# Designing a nanobody against ribosomal protein eL30

The target is large ribosomal subunit protein eL30 from unclassified Candidatus Altiarchaeales.

Target sequence: MKELKQKLGTAVKTGKLAIGSKNVIKLLLNGTSKMIILSVNCPKDLKEKIVYYCRLAEVPCHTAKSSGMEIGAACGKPFNISALAVIQEGDSTILDLAR

Starting nanobody, numbered sequentially along the chain: QVQLVESGGGLVQAGGSLRLSCAASGFTISNYVAGWYRQAPGKEREFVAAINASGSSTYYADSVKGRFTISRDNAKNTVYLQMNSLKPEDTAVYYCAVYEIKDDYDDYTAEYWGQGTQVTVSS

Predicted complex (target, then binder):
Amino acid sequence: MKELKQKLGTAVKTGKLAIGSKNVIKLLLNGTSKMIILSVNCPKDLKEKIVYYCRLAEVPCHTAKSSGMEIGAACGKPFNISALAVIQEGDSTILDLAR
Amino acid sequence: QVQLVESGGGLVQAGGSLRLSCAASGFTISNYVAGWYRQAPGKEREFVAAINASGSSTYYADSVKGRFTISRDNAKNTVYLQMNSLKPEDTAVYYCAVYEIKDDYDDYTAEYWGQGTQVTVSS
Repeated sequence: MKELKQKLGTAVKTGKLAIGSKNVIKLLLNGTSKMIILSVNCPKDLKEKIVYYCRLAEVPCHTAKSSGMEIGAACGKPFNISALAVIQEGDSTILDLAR
Repeated sequence: QVQLVESGGGLVQAGGSLRLSCAASGFTISNYVAGWYRQAPGKEREFVAAINASGSSTYYADSVKGRFTISRDNAKNTVYLQMNSLKPEDTAVYYCAVYEIKDDYDDYTAEYWGQGTQVTVSS
């Protein structure tokens, strides 16, 4: 939790994230991203869809132990984030979660 | 002309209380989620509290749980932060922000921020 919060905070400031499941799916179908992060409470149907697209796009998918509200707060947003895409990690070590 | 204006900041002794207001003009916040954030000198801005559009669901940073209460009055187009049991470490500029959420999942179409209000808690 504390480690993910720090990585997301740095990625938001120095890198580029796409927030939201709609944006994640769009990037998996029509763009590029380095990694997808899902909340622990991402709805099952949505998680299965995103994992499938990640396999097709060969993009790493990490399911965090954090809730969508915790991820939202870490990204500076006052709402639940079920999924986000890392487009550029910036100065963060967030891509280490893919291992 | 879209604006969010925070008010209610000031100087207060430790243990005291303040109530911050965030009034929207130029748009209606009833479809917006809202949050409060703060930034102390030399530190990064941090999340404080969030409230959904209806006001039925709230979320708090661990450092303020039990002491701060976020609320809203959509008829008055305003979001509030009641801050009780204030500590010197609560000293910061407090910002409100609102986000318009338009689909079944975590996407937003609009984002507005206030200019901030200073809260200073003396020991």

All structures and binding effects here are computed predictions, not measurements.

## Positions across the three CDRs

What happens when the binder's Gly35 changes to Phe and Tyr59 to Ile? Gly35 grazes the target's Pro78, while Tyr59 rests on its Met69, Glu70 and Ala73. Predicted binding is weaker. No reliable pose emerges, and neither change can be blamed individually.

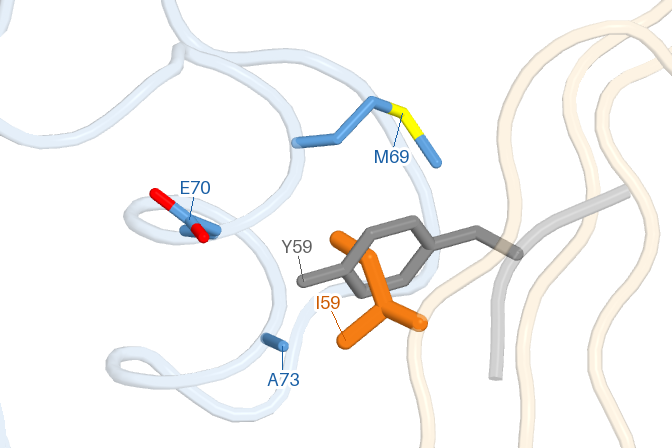
Tyr59 to Ile beside target Met69, Glu70 and Ala73, with the old side chain gray, the new one orange and target residues blue. These views use one predicted model apiece and draw its polar contacts as dashes; a bond that most other predictions lack is treated as absent in the text.

How about Tyr105 to Phe, at a CDR3 position touching the target's Leu46? Predicted binding is essentially unchanged, and the parent sequence stays. Phe105 finds no lasting contact, and binder Asp106 loses a hydrogen bond to the backbone of target Ala83, apparently at little cost.

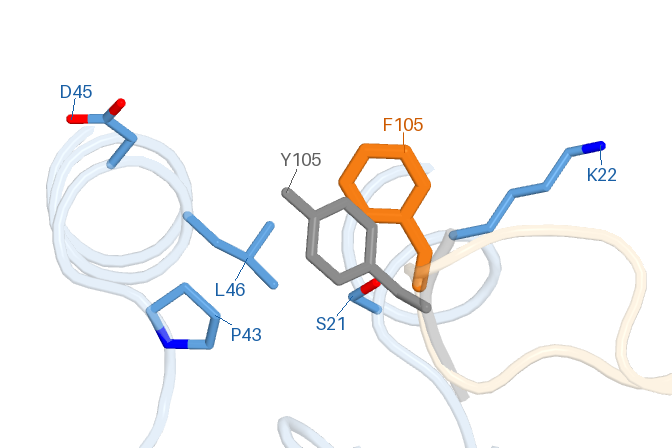
Tyr105 to Phe with target Ser21, Lys22, Pro43, Asp45 and Leu46.

What does Gly35 to Asp do on its own, at the edge of the target's Pro78? Predicted binding is much weaker, with no dependable pose. There may be little room here, and burying a charge beside proline would be costly.

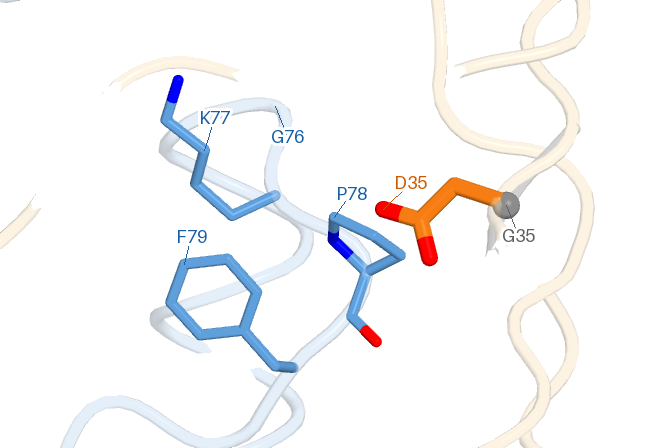
Gly35 to Asp, laid onto the earlier design's pose, with target Gly76 through Phe79.

And Val33 to Ser, where CDR1 lies against the target's Pro78 and Phe79? This design has stronger predicted binding and becomes the parent sequence. Ser33 keeps only the Phe79 contact. A smaller, polar side chain may sit more comfortably beside this loop, though the contacts alone do not explain the gain.

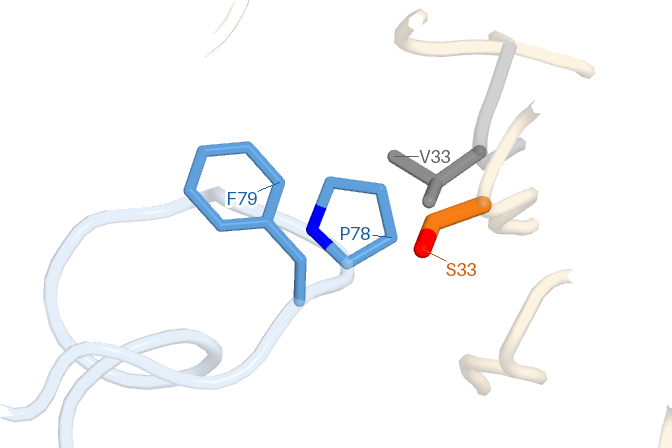
Val33 to Ser beside target Pro78 and Phe79.

What follows from Ser57 to Gly together with Asp104 to Tyr? Ser57 brushes the target's Met69, and Asp104 forms a salt bridge with its Lys22. The pair weakens predicted binding. Gly57 still skims Met69, while Tyr104 meets target Pro43. Losing the charge pair is a plausible cause, though glycine could also loosen CDR2.

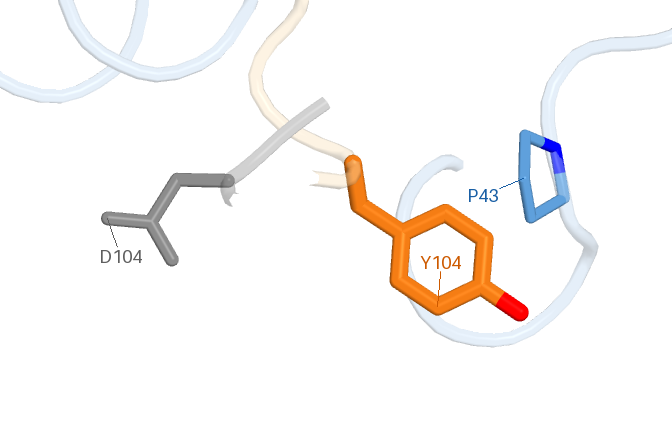
Asp104 to Tyr near target Pro43, with the old binder laid onto the new pose.

## Around the target's 76–82 loop

How does the binder respond to Ala50 to Gly and Tyr99 to Leu? Ala50 touches the target's Pro78, and Tyr99 spans its Lys77, Pro78 and Phe79. Predicted binding becomes far weaker, and the model cannot settle on a pose. Both changes remove surface that probably supports the same loop.

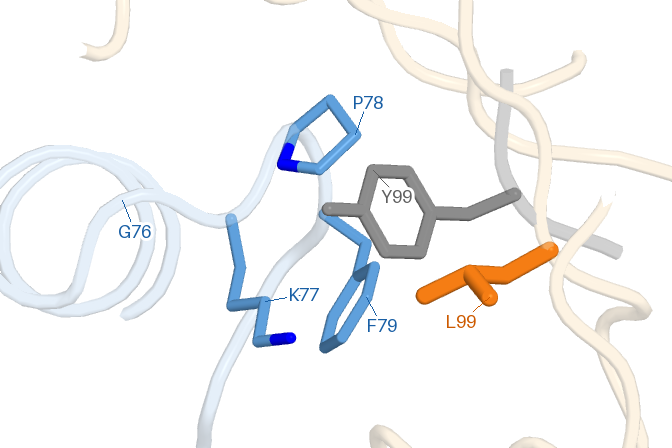
Tyr99 to Leu with target Gly76 through Phe79.

What about Gly35 to Phe with Asp106 to Trp? Gly35 just reaches the target's Pro78. Asp106 sits against target Gly20 and Ile81 and hydrogen-bonds to the Ser21 side chain and the backbones of Ser21, Ser82 and Ala83. Much weaker binding is predicted, without a credible pose. Tryptophan cannot reproduce that network, and either ring could crowd the interface.

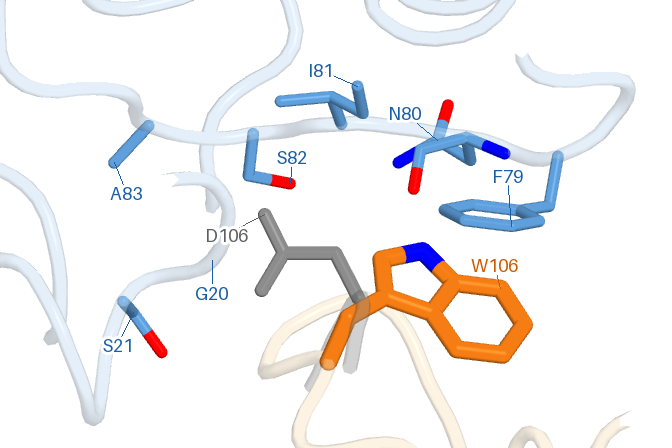
Asp106 to Trp with target Gly20, Ser21 and Phe79 through Ala83.

Where do Ser33 to Tyr and Tyr99 to Asp lead? Both original residues touch the target's Phe79, and Tyr99 also covers its Lys77 and Pro78. Predicted binding is far weaker. No convincing pose remains, perhaps because of added bulk at 33, a charge replacing the ring at 99, or both.

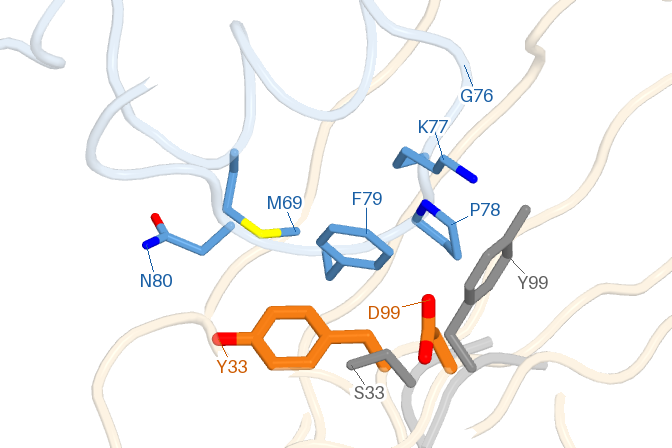
Ser33 to Tyr and Tyr99 to Asp with target Met69 and Gly76 through Asn80.

What comes of Tyr99 to Phe plus Asp107 to Tyr? Tyr99 lies along target Lys77 to Phe79, while Asp107 has no steady partner in this parent sequence. The result is weaker predicted binding. Phe99 keeps all three contacts, and Tyr107 leans on target Lys22. The cost could come from the missing hydroxyl or from losing a negative charge near that lysine.

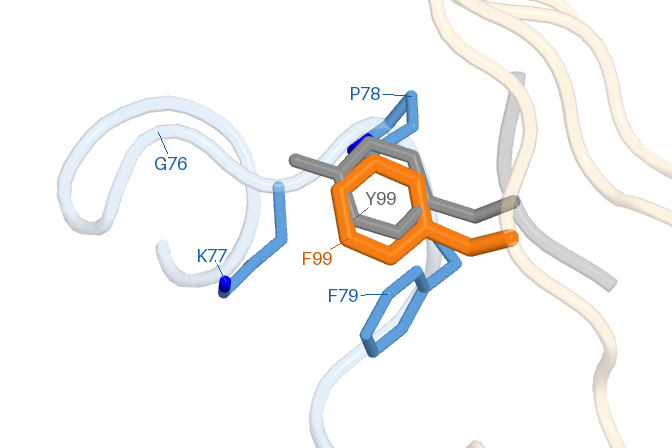
Tyr99 to Phe with target Gly76 through Phe79.

## The Met69 helix and the neighboring loop

What if Tyr59, resting on the target's Met69, Glu70 and Ala73, changes to Val? Predicted binding is stronger, so Val59 joins the parent sequence. It retains all three contacts, suggesting that a compact nonpolar group is enough for this helix. The earlier Ile59 came with Phe35, so it says little about this position alone.

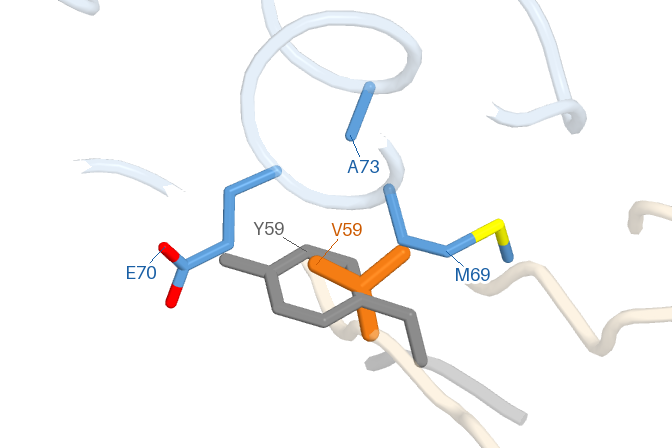
Tyr59 to Val against target Met69, Glu70 and Ala73.

How does Tyr99 to Gln fare at the contact with target Lys77, Pro78 and Phe79? This single change makes predicted binding much weaker and leaves the pose uncertain. A flexible amide probably cannot replace a broad ring against proline and phenylalanine.

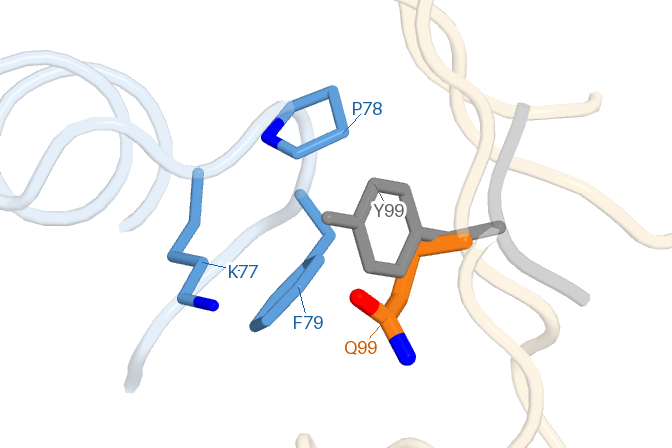
Tyr99 to Gln beside target Lys77, Pro78 and Phe79.

What is the effect of Ser33 to Thr and Val59 to Thr? Ser33 touches the target's Phe79, and Val59 its Met69, Glu70 and Ala73. Predicted binding turns out far weaker, with no trustworthy pose. Threonine restores a valine-like branch at 33 and adds polarity at 59, and either might contribute.

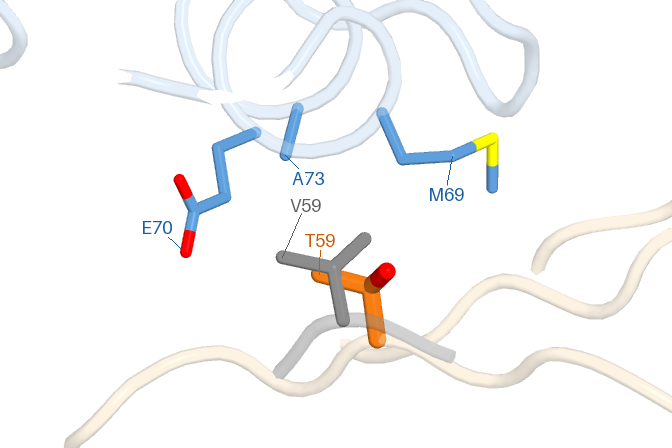
Val59 to Thr with target Met69, Glu70 and Ala73.

What about Tyr32 to Phe and Ile101 to Met, at two positions that currently lack steady target contacts? Stronger binding is predicted, and both enter the parent sequence. Phe32 still has no regular partner, but Met101 reaches target Phe79, and binder Asp62 gains a salt bridge to target Lys5. Methionine's flexible reach may help, though the changes are not tested separately.

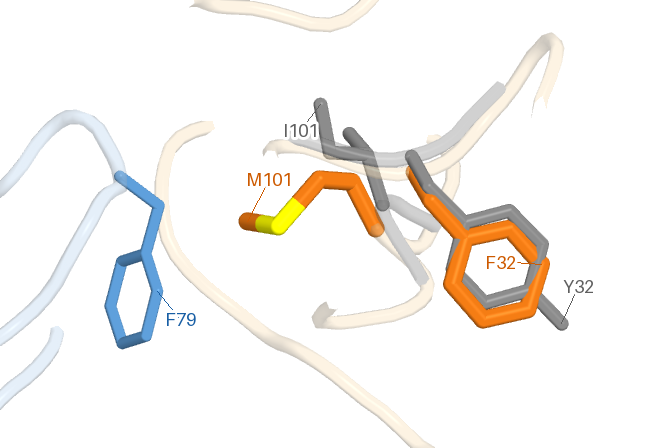
Ile101 to Met and Tyr32 to Phe, shown with target Phe79.

How do Gly35 to Trp and Ser57 to Lys play out? The original residues only graze the target's Pro78 and Met69, respectively. Predicted binding is much weaker, and no clear pose forms. Lys57 may contribute, but every replacement of Gly35 has lost the pose, which suggests a tight space.

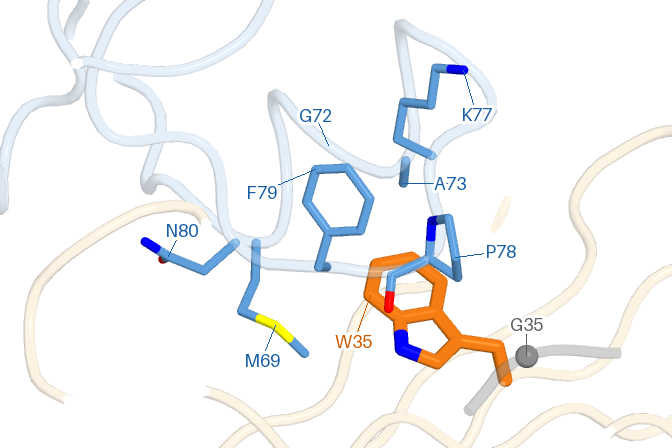
Gly35 to Trp with target Met69, Gly72, Ala73 and Lys77 through Asn80.

## CDR3 between the target's Phe79 and Lys22

What happens with Ala53 to Pro and Tyr108 to Ala? Ala53 makes no steady contact, while Tyr108 lies against the target's Phe79. The design shows stronger predicted binding and becomes the parent sequence. Pro53 stays clear of the target, and Ala108 still touches Phe79. Binder Ser33 gains a hydrogen bond to the backbone of target Pro78. Binder Asp107 now meets target Lys22, while binder Lys102 no longer sits near that like charge. A stiffer CDR2 or a less crowded CDR3 could underlie these shifts.

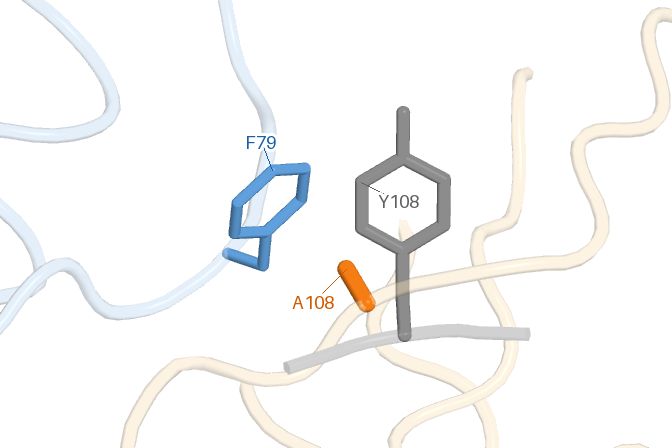
Tyr108 to Ala beside target Phe79.

And Tyr99 to Lys, where the ring now covers the target's Pro78 and Phe79? Predicted binding is far weaker. Lys99 keeps only Phe79. Binder Tyr37 picks up target Lys77 and Pro78, but binder Tyr105 loses target Pro43, Leu46 and a hydrogen bond to Asn80. The ring at 99 probably helps hold CDR3 in place.

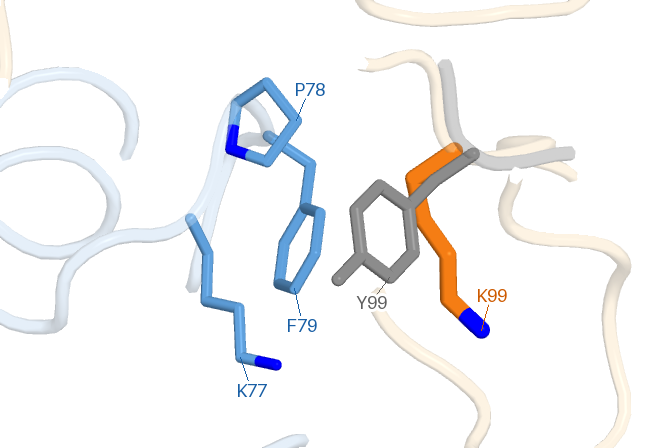
Tyr99 to Lys with target Lys77, Pro78 and Phe79.

What does Asp106 to Thr do? Asp106 nestles among the target's Gly20, Ser21, Ile81 and Ser82, hydrogen-bonding to Ser21, Ser82 and Ala83. Here predicted binding is much weaker. Thr106 touches only target Lys22. Binder Tyr99 and Tyr105 gain contacts, but others disappear, including binder Ser33's bond to target Pro78. A lone hydroxyl seems unable to replace a carboxylate that accepts several hydrogen bonds.

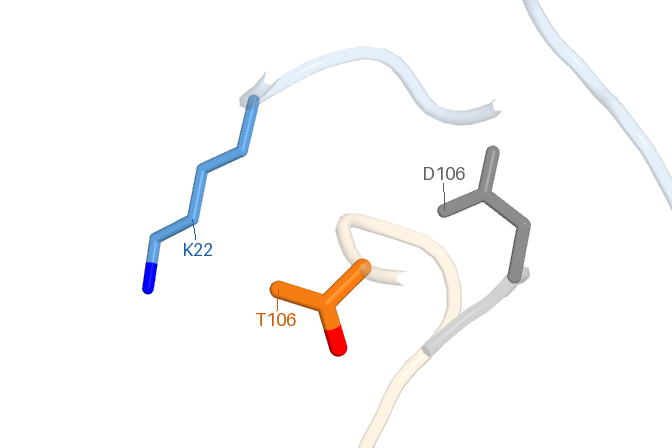
Asp106 to Thr near target Lys22, with the old binder laid onto the new pose.

## What eL30 wants from a binder

The best design carries Tyr32 to Phe, Val33 to Ser, Ala53 to Pro, Tyr59 to Val, Ile101 to Met and Tyr108 to Ala. Its predicted binding is much stronger than the starting nanobody's, with a confidently modeled interface.

Final sequence: QVQLVESGGGLVQAGGSLRLSCAASGFTISNFSAGWYRQAPGKEREFVAAINPSGSSTVYADSVKGRFTISRDNAKNTVYLQMNSLKPEDTAVYYCAVYEMKDDYDDATAEYWGQGTQVTVSS

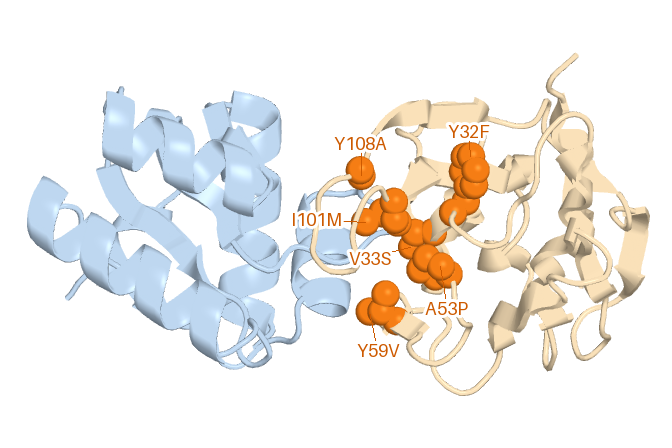
The final complex, with the target pale blue, the binder pale orange and side chains that differ from the start as orange spheres.

The predictions favor two anchors on the binder: Tyr99 against the target's Pro78 and Phe79, and Asp106 bonded to the backbones of its Ser21, Ser82 and Ala83. Around that proline and phenylalanine, they favor small binder residues (Ser33, Gly35, Ala50 and Ala108) alongside flexible, nonpolar Met101. Compact Val59 suits the target's Met69 helix, and acidic residues at binder positions 104 and 107 appear to suit its Lys22. The binder's framework, never varied here, adds Tyr37, Glu44 and Phe47 against target Gly76, Lys13 and Ala73, respectively.

The models argue against bulk or charge at binder position 35, losing the ring at 99 and giving up the carboxylate at 106. Changes tested only in pairs remain less certain individually.